Student: The target is an ABM domain-containing protein from Massilia, and the binder is an 84-residue minibinder.

Target sequence: MPMMEWKSWDRRQEFAGRPILPGGARHCRTVAPPIRRKTMKPQVTIIATLYARAGQEAALAARMHQMSVESRKEAGCILYELQRSNDDPREFIMVEYWRDAEAVALHDASAHMAALVADLPALVDRPVAVRKYTPAG

Starting binder: MTLEELIEILEEAFETFLREADGDDKRGRILRKMQPSIKKVLRKQAKNGDADVDEDYEMFKEYLERFSPQLGKEFERLYEERKQ

Predicted complex (target, then binder):
């Protein structure tokens, strides 16, 4: 879905947005906009840990993929990727990069977040553990 | 407790919290969008069956607390009052 269609990353840094290919964008591929690109520098990182009810692992994964589709449409979403534990088949994390705290607040208040929260009791055996991080350097 | 009672508690918690957050227009604007979304989802669940009201409470308490600890506390306070 929208892996490289992020909104501008950081308004302090503007690129001409030149595609690598010479001669302009003849191209079948979407090229990042040249100015005010705000990719690759999240101000908030979230790790959300989910534990599926036994037998609900595939259903949880499918539901979280559906959540990812909606979340990536948000202007402030830089990355939203579900990861599966190599050690415990019921354990998943959602790795999220957000532009800033306002983007997180808008995400938290979204209709698709409310829908997810209501669906989770059937899929997980405990509340989602959410941890938020800012750049360390 | 029924899902409709849970929705009533949610509505009261938002109203109380918005009254106390007087003067924060950006945060209040976001909260005013958040409440209808939650209510809509909970009402759909009520029409389909409401067997997981306690789990809904726990999930939404955690959800509200992540957005605002004060909102989560008010939601919990009202829930505990209704439970008594």
């Amino acid at each position: 879905m929208p892996m490289m269609e992020w909104k501008s990353w950081d308004r302090r840094q503007e690129f001409a947005g030149r595609p690598i290919l010479p001669g302009g964008a003849r191209h079948c591929r979407t090229v990042a906009p040249p100015i005010r690109r705000k990719t690759m520098k999240p101000q908030v990182t979230i790790i959300a840990t989910l534990y599926a009810r036994a037998g609900q692992e595939a259903a949880l994964a499918a539901r979280m993929h559906q959540m990812s589709v909606e979340s990536r449409k948000e202007a402030g979403c830089i990355l939203y990727e579900l990861q599966r534990s190599n050690d415990d088949p019921r354990e998943f994390i959602m790795v999220e990069y957000w532009r800033d705290a306002e983007a997180v607040a808008l995400h938290d208040a979204s209709a698709h977040m409310a829908a997810l929260v209501a669906d989770l009791p059937a899929l997980v055996d405990r509340p989602v553990a959410v941890r938020k991080y800012t750049p360390a350097g | 407790m029924t899902l409709e009672e849970l929705i009533e508690i949610l509505e009261e918690a938002f109203e109380t919290f918005l009254r106390e957050a007087d003067g924060d227009d950006k945060r209040g604007r976001i909260l005013r969008k958040m409440q209808p979304s939650i209510k809509k989802v909970l009402r759909k669940q009520a029409k389909n069956g409401d067997a997981d009201v306690d789990e809904d409470y726990e999930m939404f308490k955690e959800y509200l607390e992540r957005f605002s600890p004060q909102l989560g506390k008010e939601f919990e306070r009202l829930y505990e009052e209704r439970k008594q």

How does it sit?

Tutor: All structures and binding effects here are computed, not measured in a laboratory. The binder's second helix lies along the target's Ala105, Ala109, Ala114 and Ala118. Its third helix covers the target's Met113, Val117, Pro121 and Pro127. Binder Lys26 and Glu55 form salt bridges with target Glu102 and Arg53, respectively.

Student: Each step mutates the binder's baseline, the best design so far, and the contacts I list are on the target. Take leucine in place of Glu55, which touches Pro121 besides bridging to Arg53. Would the binder hold on more firmly?

Tutor: Yes, more firmly, by prediction, so this becomes the baseline. Leu55 packs against the target's Pro121, Val124, Arg126 and Pro127, and covering this largely nonpolar patch probably outweighs the lost salt bridge. The pose shifts, bringing binder Ile38 and Leu42 onto target Ala114 and breaking binder Gln45's hydrogen bond to the backbone of target Ala118.

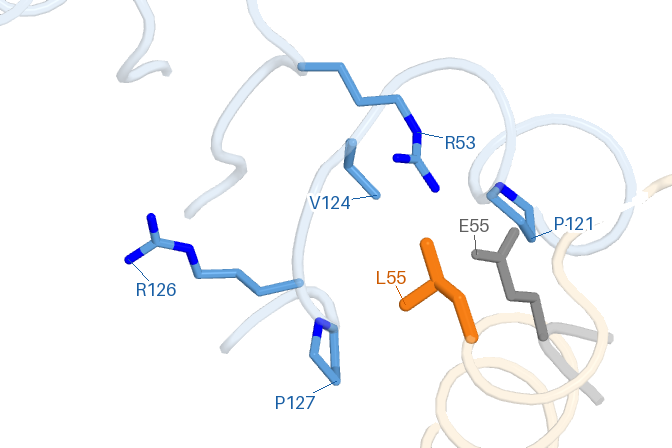
Leucine in place of Glu55 near Arg53, Pro121 and Pro127, with the old side chain gray, the new one orange and target residues blue. The close-ups each come from a single predicted structure, whose polar contacts are dashed; only those that persist from model to model count as bonds in the text.

Student: What is your verdict on leucine in place of Phe60, which touches Val117, with tyrosine in place of Phe67, which touches Asp108 and Ala109?

Tutor: A large predicted hindrance, leaving no reliable pose. Losing one ring and adding a hydroxyl to the other could each disturb the packing.

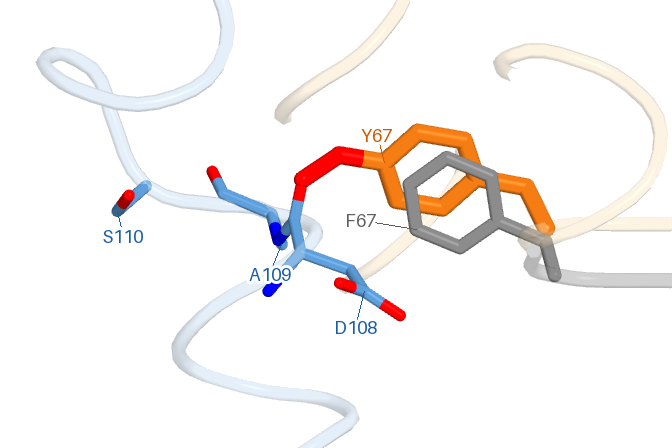
Tyrosine in place of Phe67, by target Asp108, Ala109 and Ser110.

Student: Leu42 rests on Ala114, and Gln45 on Ala118. Is the interaction reinforced by glycine in place of Leu42 and asparagine in place of Gln45?

Tutor: No, it is predicted to be undermined, and the placement becomes uncertain. Both replacements are shorter and less favorable in a helix, so either may contribute.

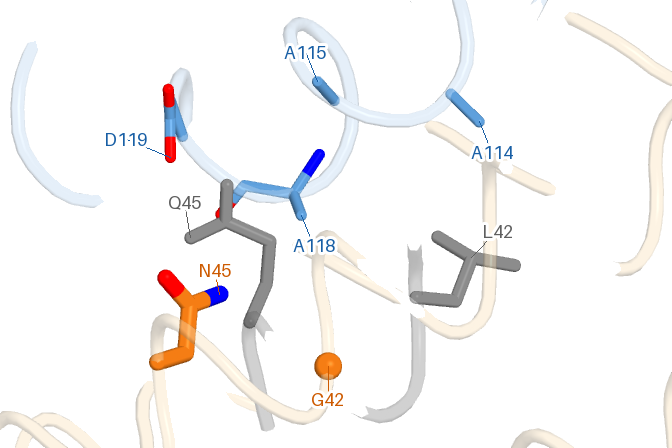
Glycine at 42 and asparagine at 45, laid onto the earlier pose near target Ala114 and Ala118.

Student: Does threonine in place of Leu42, again at Ala114, with valine in place of Leu55, on the Pro121 patch, bind more tightly?

Tutor: No, far less tightly in the model, with no dependable pose. Both branch near the backbone and may lack leucine's reach.

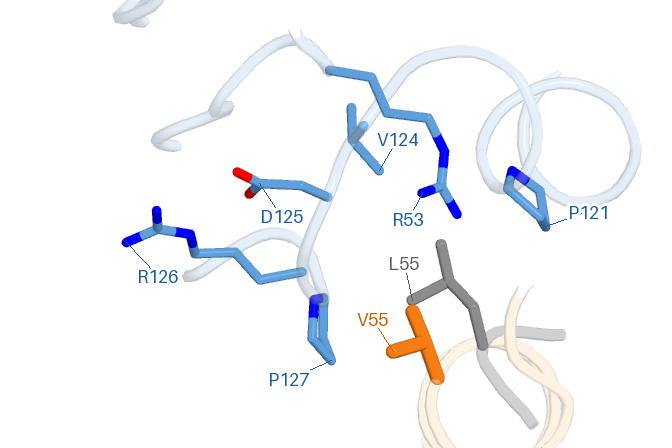
Valine in place of Leu55, by target Pro121, Val124 and Pro127.

Student: Glu62 grazes Val128 and Val130, while Arg66 forms a salt bridge with Asp108. With aspartate in place of Glu62 and alanine in place of Arg66, does the binder attach better?

Tutor: No, it is expected to attach less well, and its position is unclear. Alanine cannot make that salt bridge, a plausible cost, though the aspartate may matter too.

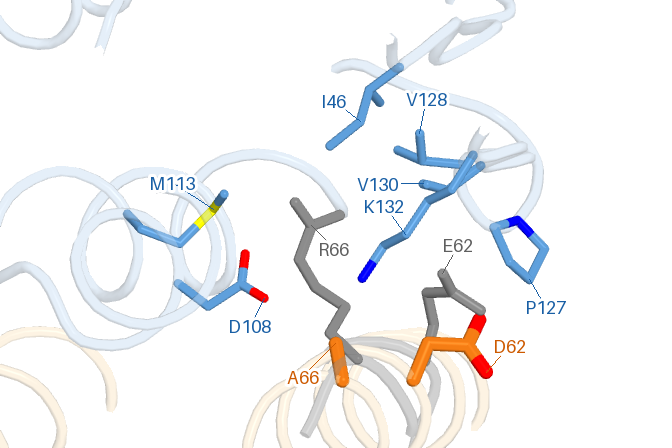
Aspartate at 62 and alanine at 66, near target Asp108, Val128 and Val130.

Student: Would valine in place of Phe60 alone, opposite Val117, give a firmer hold?

Tutor: No, a far weaker predicted hold, without a convincing pose. Leucine here also belonged to a much poorer variant, suggesting that the site needs the ring's bulk as well as its hydrophobicity.

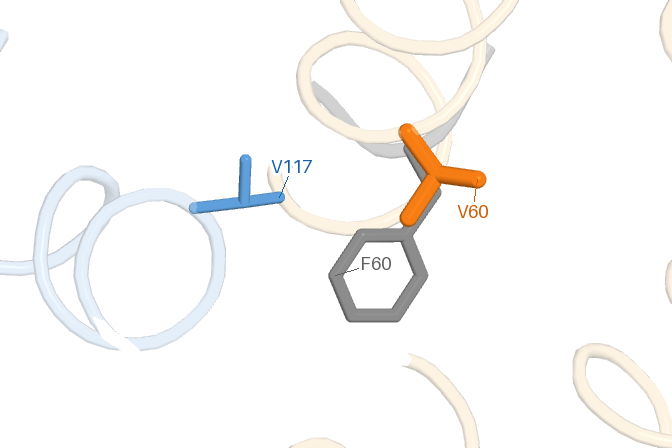
Valine in place of Phe60, beside target Val117.

Student: Glu58 touches Pro127, and Tyr63 touches Met113 and Val117. Is arginine in place of Glu58, with methionine in place of Tyr63, a help or a hindrance?

Tutor: A computed hindrance, with the pose left in doubt. Flexible methionine may cover the target helix less well than a flat ring, but the charge reversal could also be responsible.

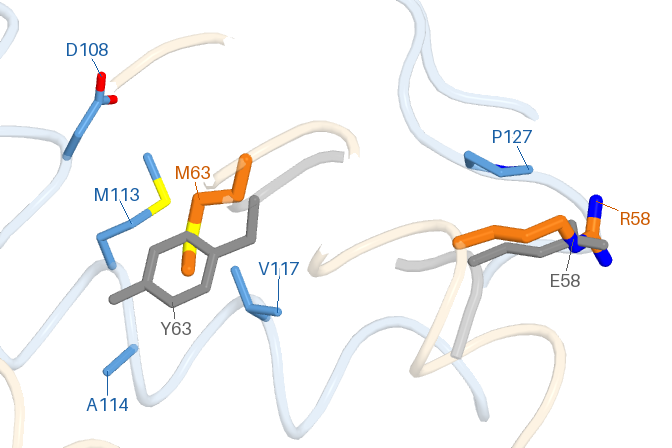
Arginine at 58 and methionine at 63, near target Met113, Val117 and Pro127.

Student: Is the interaction likely to be reinforced by tyrosine in place of Leu55, among Pro121, Val124, Arg126 and Pro127?

Tutor: No, the prediction has it badly undermined, with no trustworthy placement. The rigid ring may be too large for a patch that accommodates leucine.

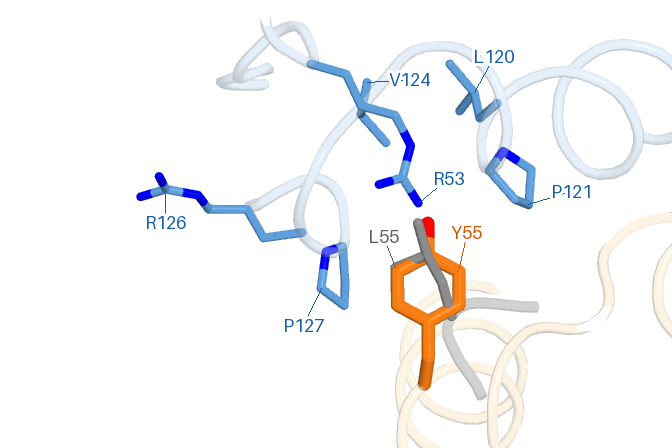
Tyrosine in place of Leu55, by target Pro121, Val124, Arg126 and Pro127.

Student: Ile38 touches Ala109 and shares Ala114 with Leu42. Does glutamine in place of Ile38, with isoleucine in place of Leu42, tighten binding?

Tutor: No, modelled binding is much looser and the pose unresolved. Alanine side chains offer a polar amide no partner, and the altered branching at 42 may also fit poorly.

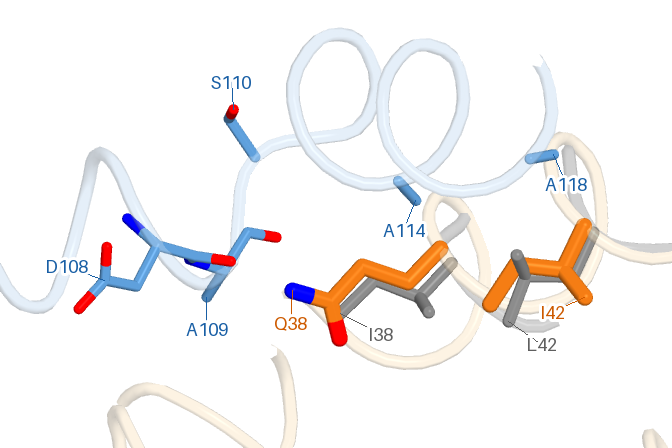
Glutamine at 38 and isoleucine at 42, laid onto the earlier pose near target Ala109 and Ala114.

Student: Gln70, in the fourth helix, has no steady contact. Does the binder attach better with lysine in place of Gln70?

Tutor: No, about as before by prediction, so the baseline stays. Lysine makes no lasting contact either, which probably explains the indifference.

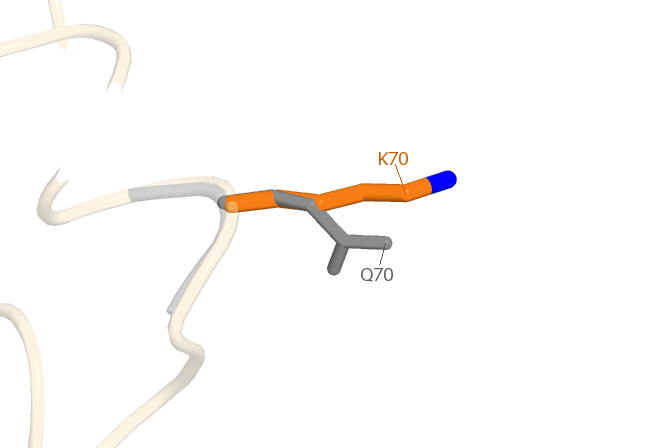
Lysine in place of Gln70, with no target residue close enough to draw.

Student: Ile30 packs against Ala105 and Leu106. Would valine in place of Ile30, plus lysine in place of Leu55 on the Pro121 patch, hold more firmly?

Tutor: No, much less firmly in the calculation, which finds no credible pose. Valine trims a nonpolar contact, and lysine brings positive charge near the target's Arg53 and Arg126. Either could hurt.

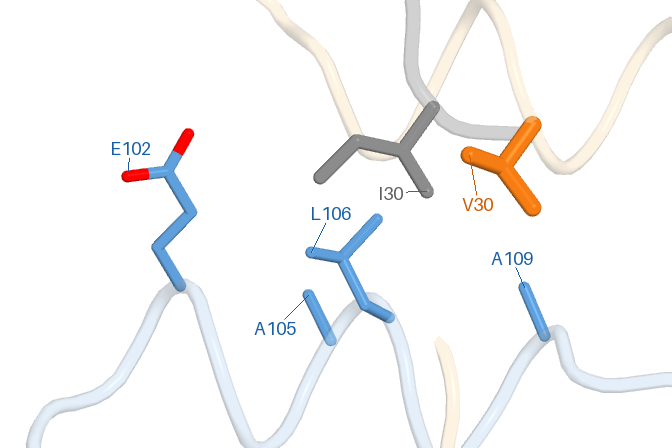
Valine in place of Ile30, by target Ala105 and Leu106.

Student: Your verdict on asparagine in place of Ile30, at Ala105 and Leu106, with valine in place of Tyr63, at Met113 and Val117?

Tutor: A major predicted hindrance, and the binder cannot be placed reliably. Both mutations remove nonpolar surface, so they may share the blame.

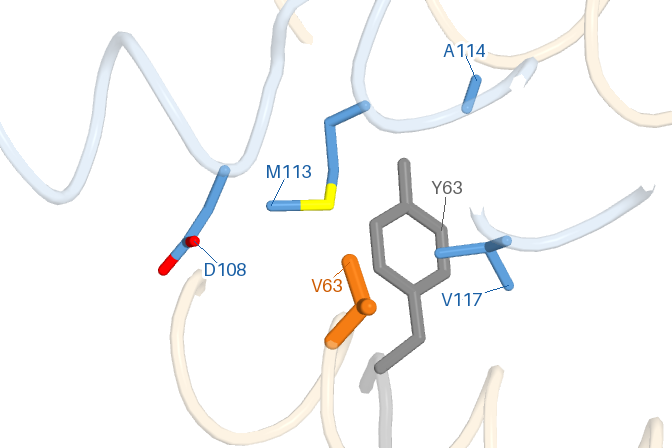
Valine in place of Tyr63, by target Met113, Ala114 and Val117.

Student: Is the interaction reinforced by leucine in place of Ile38, on Ala109 and Ala114, with serine in place of Glu58, on Pro127?

Tutor: No, likely undermined, according to the model, with an uncertain pose. Leucine changes the shape and serine shortens the reach, but their effects cannot be separated.

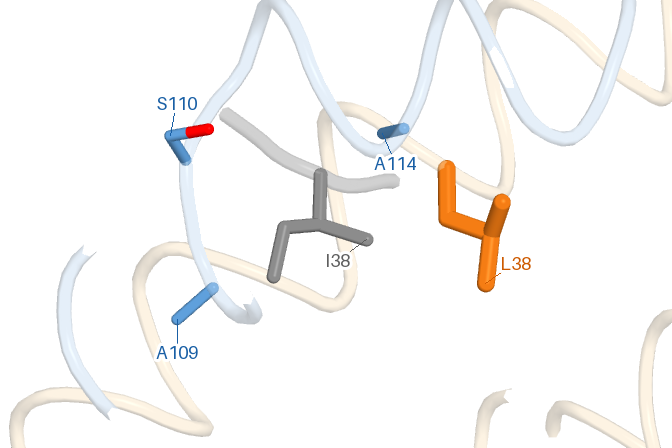
Leucine in place of Ile38, by target Ala109, Ser110 and Ala114.

Student: Does arginine in place of Phe67, which lies against Asp108 and Ala109, bind more tightly?

Tutor: No, far less tightly, as predicted without any settled pose. Despite the nearby aspartate, the position seems to need nonpolar packing, which also fits the poor result of the pair containing tyrosine here.

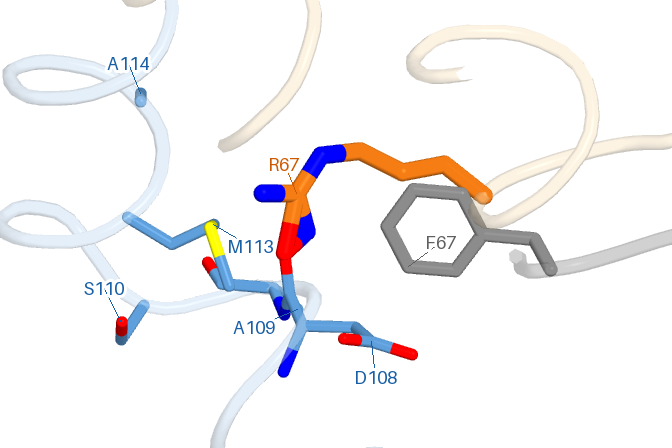
Arginine in place of Phe67, by target Asp108, Ala109 and Met113.

Student: Ser37 brushes Ala111, and Met59 touches Leu120, Pro121, Val124 and Pro127. With aspartate in place of Ser37 and isoleucine in place of Met59, does it attach better?

Tutor: Yes, far better in the prediction, and both enter the baseline. Ile59 keeps the target's Leu120, Pro121 and Val124, while Asp37 only skims target Ala118. The pose shifts: binder Ile30 moves to target Ser110 and Ala111, binder Met34 moves to target Ala114, and binder Lys26 loses its salt bridge. The stiffer isoleucine may favor this seating, but neither mutation can be credited alone.

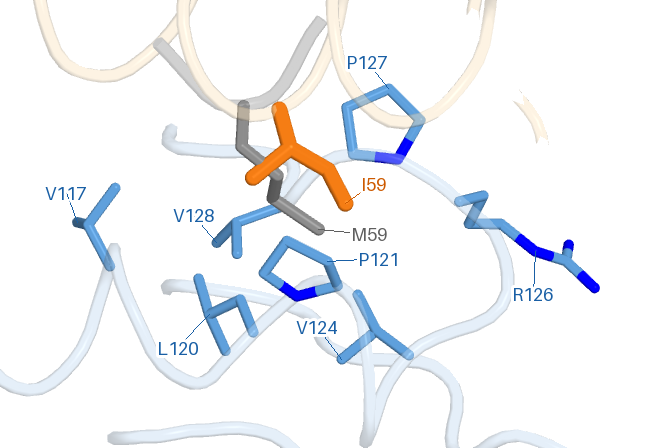
Isoleucine in place of Met59, by target Leu120, Pro121 and Val124.

Student: Binder Val53 has no steady contact, and Asp56 touches Pro121. Would alanine in place of each give a firmer hold?

Tutor: Yes, a firmer predicted hold, so both are carried forward. Ala53 stays off the target and Ala56 still meets Pro121. Binder Met34 gains target Ala111 and Ala115 but loses Val117, and binder Val41 regains target Ala118. Removing a charge beside proline may help, as may alanine's preference for helices.

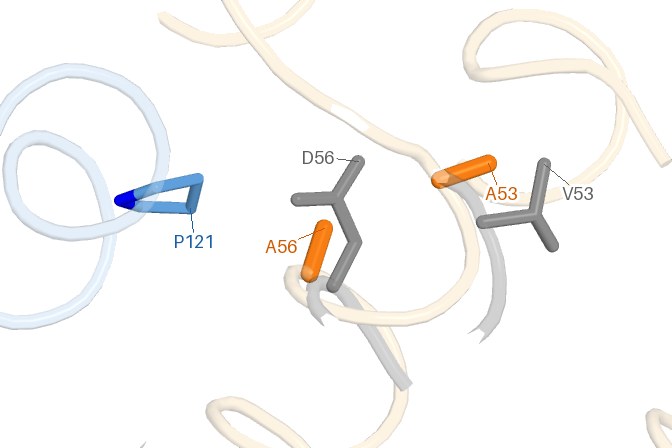
Alanine in place of binder Val53 and Asp56, with target Pro121.

Student: Lys26 now has no steady contact. Is glycine in place of Lys26 a help, a hindrance or neither?

Tutor: A large computed hindrance. Glycine makes no steady contact either, so contacts do not explain it. Perhaps it loosens the binder's second helix.

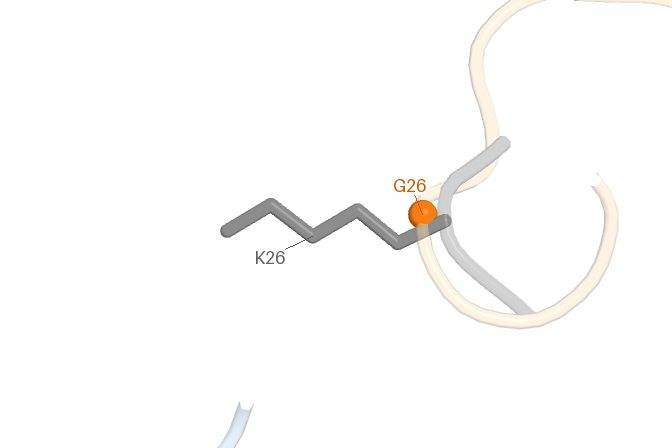
Glycine in place of Lys26, with the old binder laid onto the new pose and no target residue close enough to draw.

Student: Which design is best overall?

Tutor: The one carrying Asp37, Ala53, Leu55, Ala56 and Ile59. It is predicted to bind far better than the start, with a confidently modelled interface.

Final binder: MTLEELIEILEEAFETFLREADGDDKRGRILRKMQPDIKKVLRKQAKNGDADADLAYEIFKEYLERFSPQLGKEFERLYEERKQ

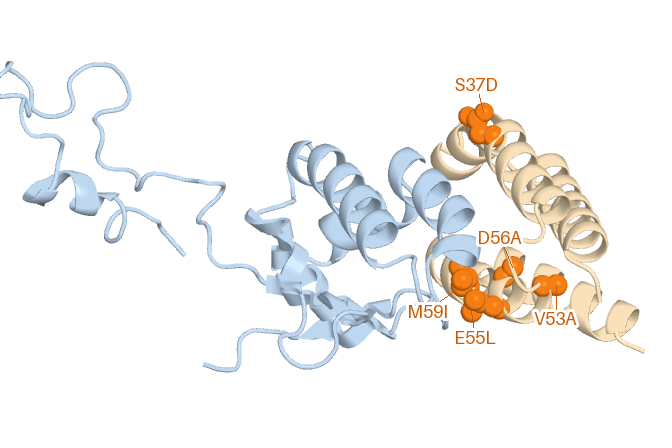
The final complex, with the target pale blue, the binder pale orange and side chains differing from the start as orange spheres.

Student: So what does this target want from a binder?

Tutor: The predictions favor close nonpolar packing. Binder Ile30, Met34, Ile38 and Val41 cover the target's alanines from Ala111 to Ala118. The rings of binder Phe60, Tyr63 and Phe67 cover the target's Ala109, Met113 and Val117. Around target Pro121 and Pro127, the favored binder residues are leucine at 55, alanine at 56 and isoleucine at 59. Binder Arg66 adds a salt bridge to target Asp108, and binder Gln45 a hydrogen bond to the backbone of target Ala118.

The predictions argue most directly against a small side chain at binder position 60, arginine at 67, tyrosine at 55 and glycine at 26. Paired mutations suggest, less certainly, avoiding shorter or more polar side chains at 30, 38, 42 and 63.